# Side-chain swaps in a minibinder against a Prevotella DUF4878 protein

The target was a DUF4878 domain-containing protein from an unclassified Prevotella, possibly just one domain of it. The site was a helical surface with a mix of hydrophobic, polar and charged side chains.

Target sequence: MRNILFCAAFGLLAMGCSDKDPRDMAAEAAKAYYDSLMAGGYGFFVDGVYRSDSIPSSYRDQLVVNAKMYVYELKEEHNGVNDIRIVRSSADSVSKVTNVFLMLCFGDSVNEEIVVPMVEKDGKWLMK

Starting binder, 64 residues: SKVRKLLQYYRGQFGSAAEKAKSPEEAERIRKTLNETISKLLDKGASFSEFQKALEKALKEVQQ

A model of the two together, with the target as the first chain:
């Protein structure tokens, strides 16, 4: 009788982890990419873009510079980004793109809404 | 921004220098010098004047 209780506890923990709405997963991923970008995670952001083929390291370095330039300009024009909020997401089952709407909340109290098209590849959500 | 316009100018100048390079390895070194120079300036939050001075110095070095 004592050994039966241990088996039930393990089964319960495994069941709790599997069923998130794809739209919510896409939105969380898009926010994570942009949060990382604003925190200086330029490589993580660049590597979060879907590519059908690998790219040369020199081209990847150029994309990292472009990401840095984007953040630099937001610092100059808007005093940086204080917060990023998920507004909504909208999935298209035909194209398999999920459009995530993020609000960039700038340091100068101006807000900007952006659209981040997202695709799922091999269990990962990537920016298209 | 005026830094973005400055970078567009220097991307052109370094691109011309890389086209004149005597080997693919030299061309890659020239392109890498540009990206590293820009990246360091962005990391430190450099002013327009600092961008201009550093990029002109780097250009002269790759045109040797």
């Amino acid at each position: 009788m004592r050994n039966i209780l241990f088996c039930a506890a393990f089964g319960l923990l495994a069941m709790g982890c599997s069923d998130k709405d794809p739209r919510d997963m896409a939105a969380e991923a898009a926010k994570a990419y942009y949060d990382s970008l604003m925190a200086g995670g330029y490589g993580f952001f660049v590597d979060g873009v879907y590519r059908s083929d690998s790219i040369p390291s020199s081209y990847r370095d150029q994309l990292v510079v472009n990401a840095k330039m984007y953040v630099y300009e937001l610092k100059e024009e808007h005093n940086g980004v204080n917060d990023i909020r998920i507004v909504r997401s909208s999935a298209d089952s035909v194209s398999k793109v999920t459009n995530v709407f993020l609000m960039l909340c700038f340091g100068d109290s101006v807000n900007e809404e952006i659209v981040v098209p997202m695709v799922e590849k091999d269990g990962k959500w990537l920016m298209k | 921004s005026k830094v973005r316009k400055l970078l567009q100018y220097y991307r052109g100048q370094f691109g011309s220098a890389a086209e004149k390079a005597k080997s693919p390895e030299e061309a890659e070194r020239i392109r890498k010098t540009l990206n590293e120079t820009i990246s360091k300036l962005l990391d430190k939050g450099a002013s327009f004047s600092e961008f201009q001075k550093a990029l002109e110095k780097a250009l002269k070095e790759v045109q040797q």

The site included target residues Q62, V65, N66, K68, M69, Y72 and E73, which the binder faced mainly with helices 1 and 2. Every structure and binding effect here was computed, so however plausible, none is a measurement. Each mutant was made from the best design so far and compared with it.

## S47T

Binder S47 sat in a loop, with no steady target contact. The S47T variant was predicted to bind the target about as well. Threonine made no steady contact either, so its extra methyl probably had little to act on. The swap was not kept.

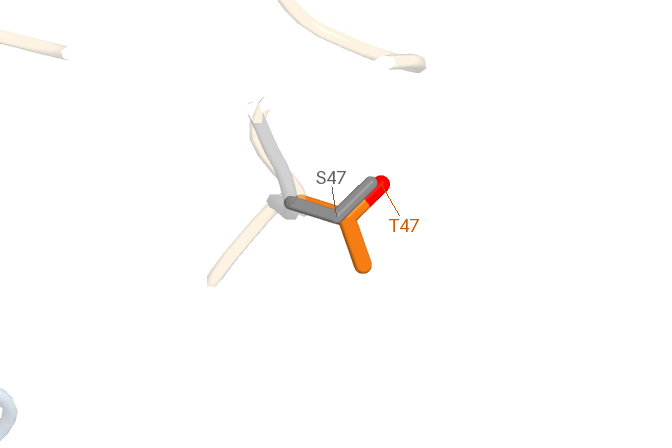
S47T, with no target residue near enough to draw; close-ups show the old side chain in gray, the new in orange and target residues in blue. Each close-up shows one of several predicted models, with close polar atoms joined by dashes; some don't hold up in repeat predictions, and the text doesn't count them.

## R4Y

In helix 1, binder R4 lay against target M69 and formed a salt bridge with E73. With R4Y, the binder ended up binding worse in the model. Tyrosine still touched M69 but had no charge to offer E73, the likely cost. Binder S1 also lost its packing against E73, and A46 and F51 let go of target Y72. The starting design stayed.

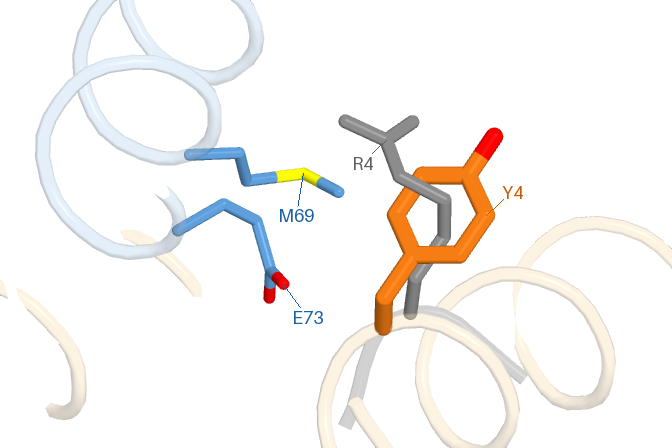
R4Y beside target M69 and E73.

## S39G/L42F/S47T

In helix 2, binder S39 hydrogen-bonded to target K68, and L42 rested against K68, M69 and Y72. Loop residue S47 had no steady partner. This mutant gave a predicted loss of affinity and was dropped.

F42 kept leucine's partners and T47 stayed unengaged, while G39 only grazed V65 and K68. Binder R4 and N35 gained packing against E73 and D61 respectively, but V3 left M69, and A46 and F51 left Y72. Glycine removes the hydroxyl and tends to loosen helices, making it a suspect, though it was never tested alone.

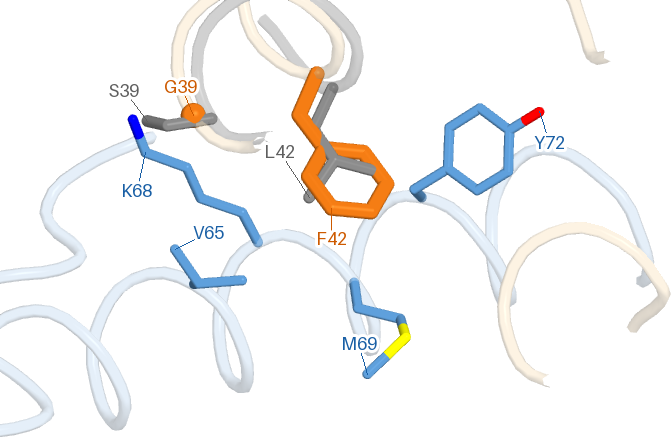
L42F and S39G with target V65, K68, M69 and Y72.

## L7V/L42F/L59F

Binder L7 in helix 1 touched target M69, L42 touched K68, M69 and Y72, and L59 in helix 3 had no lasting target contact. For L7V/L42F/L59F, predicted binding was higher, making it the best design so far.

V7 held on to M69, F59 remained unengaged, and F42 extended its reach to V65. Binder R4 added packing against E73 and R11 against Q62, while V3 lost M69. A broad ring may suit this largely hydrophobic patch, but L42F had also been in the previous, losing mutant, so the credit belongs to the combination.

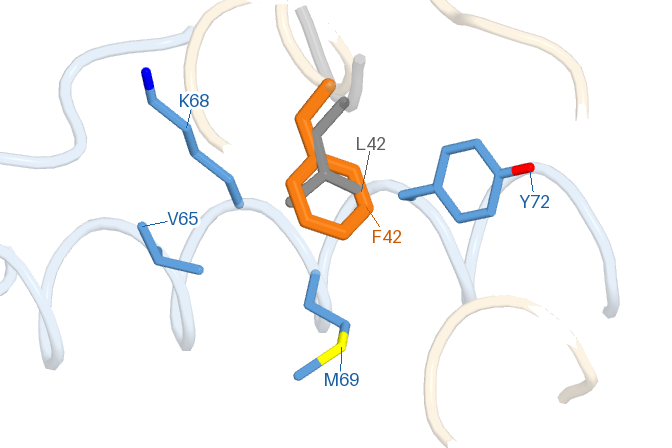
L42F among target V65, K68, M69 and Y72.

## S1H/R11P/F42M

Binder S1, at the N-terminus, touched and hydrogen-bonded to target E73. R11 in helix 1 leaned on Q62 and hydrogen-bonded to N66, and F42 covered V65, K68, M69 and Y72. Introducing S1H/R11P/F42M sharply decreased predicted affinity, and the mutant was discarded. No reliable bound arrangement emerged, leaving no contacts to compare. Proline could have disrupted helix 1, though either other swap may have contributed.

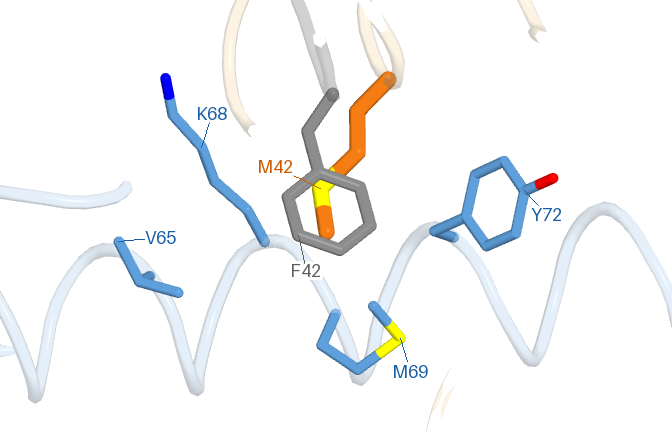
F42M with target V65, K68, M69 and Y72.

## S1D/V7D/S39Q

Here binder S1 was bonded to target E73, V7 lay against M69, and S39 touched K68. The S1D/V7D/S39Q variant was predicted to bind far worse and was set aside. It could not be placed on the target with confidence. Aspartate might be repelled by E73 at position 1 and costly to bury against M69 at position 7, but the effects could not be separated.

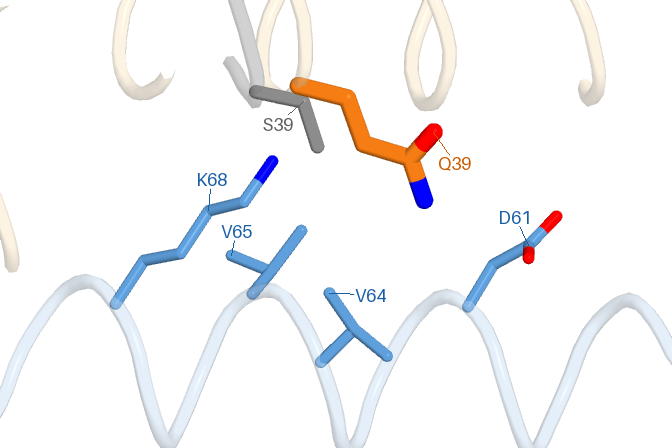
S39Q near target D61, V64, V65 and K68.

## V3R/R4K/E28I

Binder V3 in helix 1 touched target Y72, R4 engaged M69 and E73, and E28 in helix 2 merely brushed S57 and S58. With V3R/R4K/E28I, the modelled binder ended up binding far worse, so none was kept.

R3 stayed against Y72 and added a hydrogen bond to it, while I28 had no steady partner. K4 kept M69 but lost E73, salt bridge included, and S1 lost its packing there too. Positive charge alone may not replace arginine's reach and forked tip, although R4K was not isolated.

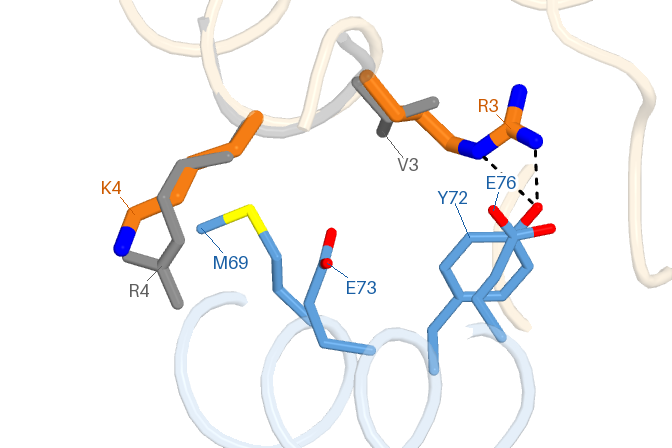
R4K and V3R with target M69, Y72, E73 and E76.

## A46G

Binder A46, in the loop after helix 2, hydrogen-bonded to target Y72 through its backbone. A46G gave a predicted loss of affinity, and alanine stayed. Glycine made the same bond, so the contacts did not explain the result. A floppier loop is one possibility.

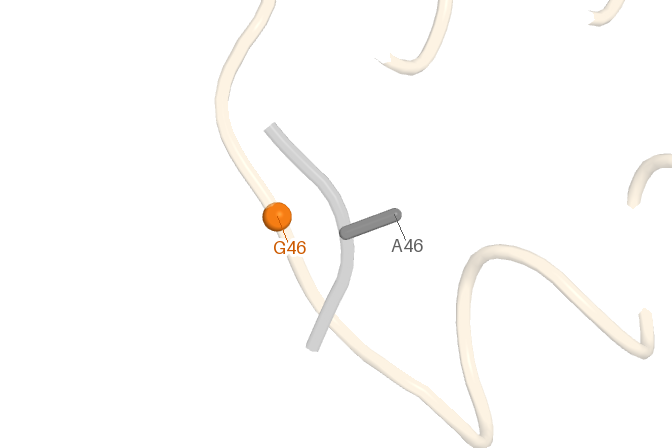
A46G, with no target residue close enough to be drawn.

## R11T

Binder R11 rested against target Q62 and hydrogen-bonded to N66. For R11T, computed binding was lower, so arginine was retained. Threonine scarcely reached Q62 and made no bond to N66. It was probably too short to span the gap to these amide side chains.

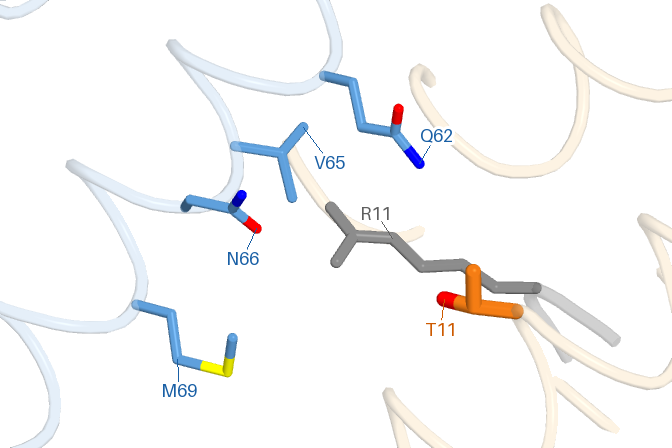
R11T facing target Q62, V65, N66 and M69.

## R31Y

Binder R31, in helix 2, had no persistent target contact. Introducing R31Y left predicted affinity about unchanged, and it was not carried forward. Tyrosine found no steady partner either, suggesting that this position was too peripheral to matter much.

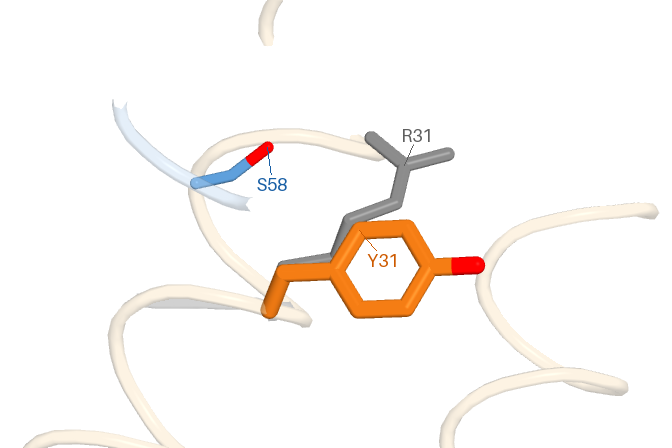
R31Y near target S58.

## S1N/N35Y/D43A

Binder S1 bonded to target E73. In helix 2, N35 lay against D61 and V65, and D43 formed a salt bridge with K68. The S1N/N35Y/D43A variant was predicted to bind far worse and was dropped. Its position on the target was too uncertain to assign contacts. Alanine could not pair with K68, and tyrosine may have crowded D61 and V65, but no single swap could be blamed.

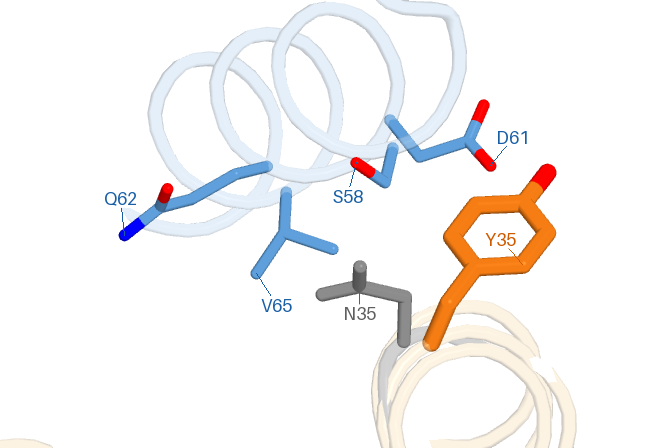
N35Y laid onto the earlier design's pose, with target S58, D61, Q62 and V65.

## D43S

This swap changed only binder D43, the salt-bridge partner of target K68. With D43S, the binder ended up with weaker predicted binding, so aspartate stayed. Serine still hydrogen-bonded to K68, but binder V7 lost M69 and R11 lost its packing against Q62. A neutral hydroxyl apparently could not stand in for the charge pair.

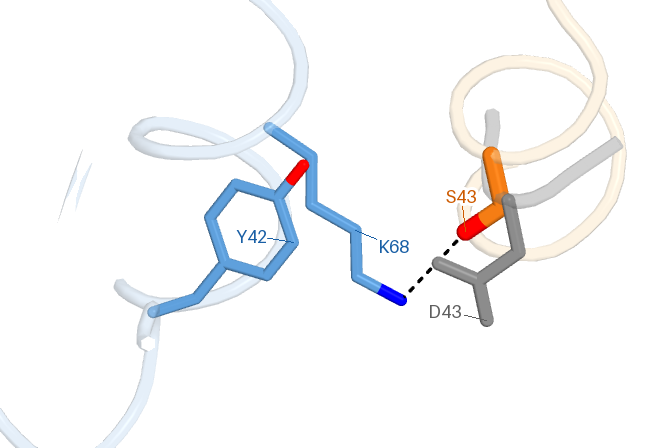
D43S with target Y42 and K68.

## I38A

Binder I38, in helix 2, sat against target V65. I38A gave a predicted gain in affinity and became the best design so far. Alanine still touched V65, and binder D43 now lay against K68 as well as forming its salt bridge. The smaller side chain may have let helix 2 settle more snugly, and alanine's preference for helices could also have helped.

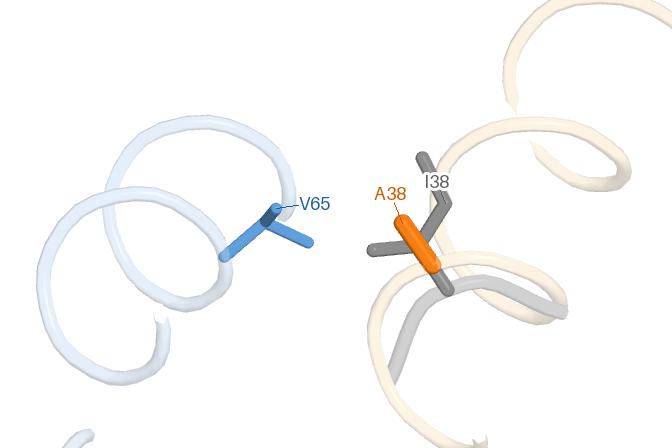
I38A next to target V65.

## D43W

Binder D43 now held target K68 by both packing and charge. For D43W, predicted binding was far lower, and the swap was rejected. No trustworthy complex was obtained. Like serine, tryptophan removed the negative charge, and its bulk may explain why it fared so badly.

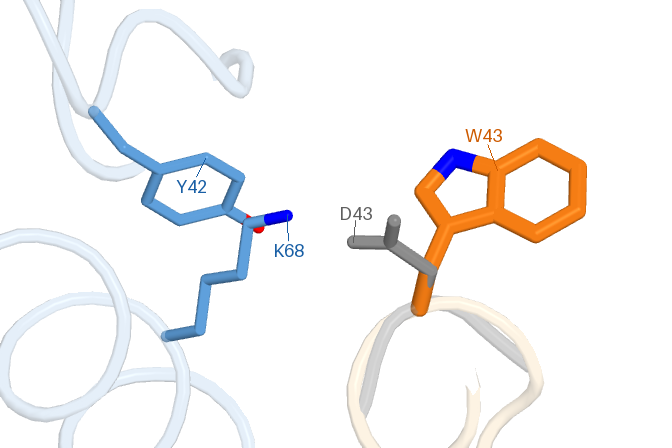
D43W laid onto the earlier design's pose, with target Y42 and K68.

## R11D/N35F/F42H

Binder R11 engaged target Q62 and N66. N35 touched D61 and V65 and hydrogen-bonded to the backbone of S58, while F42 spanned V65, K68, M69 and Y72. Introducing R11D/N35F/F42H greatly decreased predicted affinity, so it went no further. The binding mode was unresolved. Aspartate lacks arginine's length, phenylalanine lacks asparagine's amide, and histidine is more polar than phenylalanine; any of these could have mattered.

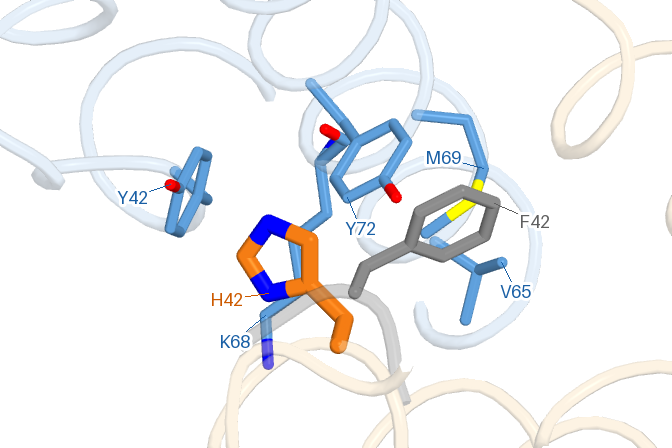
F42H with target Y42, V65, K68, M69 and Y72.

## R4E/A38P/A46Q

Binder R4 touched target M69 and paired with E73, A38 touched V65, and the A46 backbone bonded to Y72. The R4E/A38P/A46Q variant was predicted to bind far worse and was not kept. It had no dependable docked structure. Glutamate would face a like charge at E73 and proline could kink helix 2, though each swap's share remained unknown.

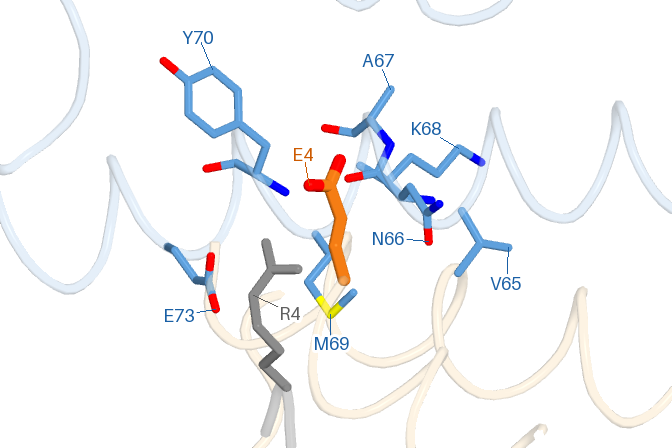
R4E laid onto the earlier design's pose, with target residues including M69 and E73.

## The resulting design

The overall best carried L7V/I38A/L42F/L59F. It was predicted to bind far better than the starting design, with a confidently modelled interface.

Final sequence: SKVRKLVQYYRGQFGSAAEKAKSPEEAERIRKTLNETASKLFDKGASFSEFQKALEKAFKEVQQ

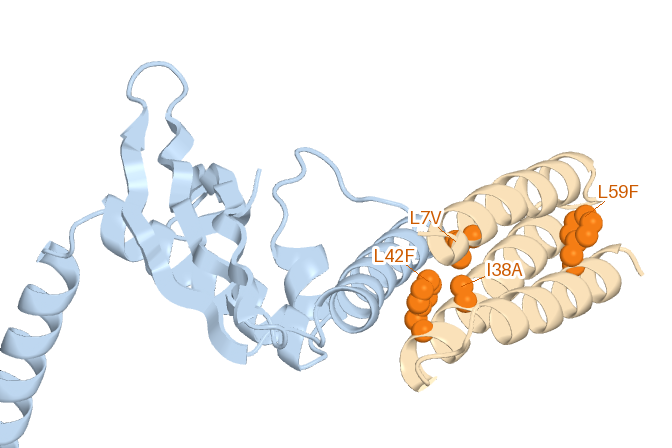
The final complex, with the target in pale blue, the binder in pale orange and side chains that differ from the start as orange spheres.

## What this target wants from a binder

The predictions favored nonpolar cover over target V65, M69 and Y72. Binder F42 spanned that patch, with V7 against M69 and with V3 and F51 against Y72, although V7 and F42 succeeded only as part of a combination. Opposite V65, a small alanine at binder position 38 beat isoleucine.

Around the patch, the predictions favored matched polar partners: binder R4 for target E73, D43 for K68, and the long R11 for Q62 and N66. Single swaps at each weakened predicted binding, as did glycine in place of A46. Binder S1, N35 and S39 supplied further hydrogen bonds but were never changed alone. The swaps at positions 31 and 47 made little difference.

The clearest things to avoid were breaking the salt bridges, shortening R11 and putting bulk at position 43. On the weaker evidence of combined mutants, the predictions also disfavored proline in the contacting helices, acidic residues facing E73 or M69, and aromatic rings at binder position 35.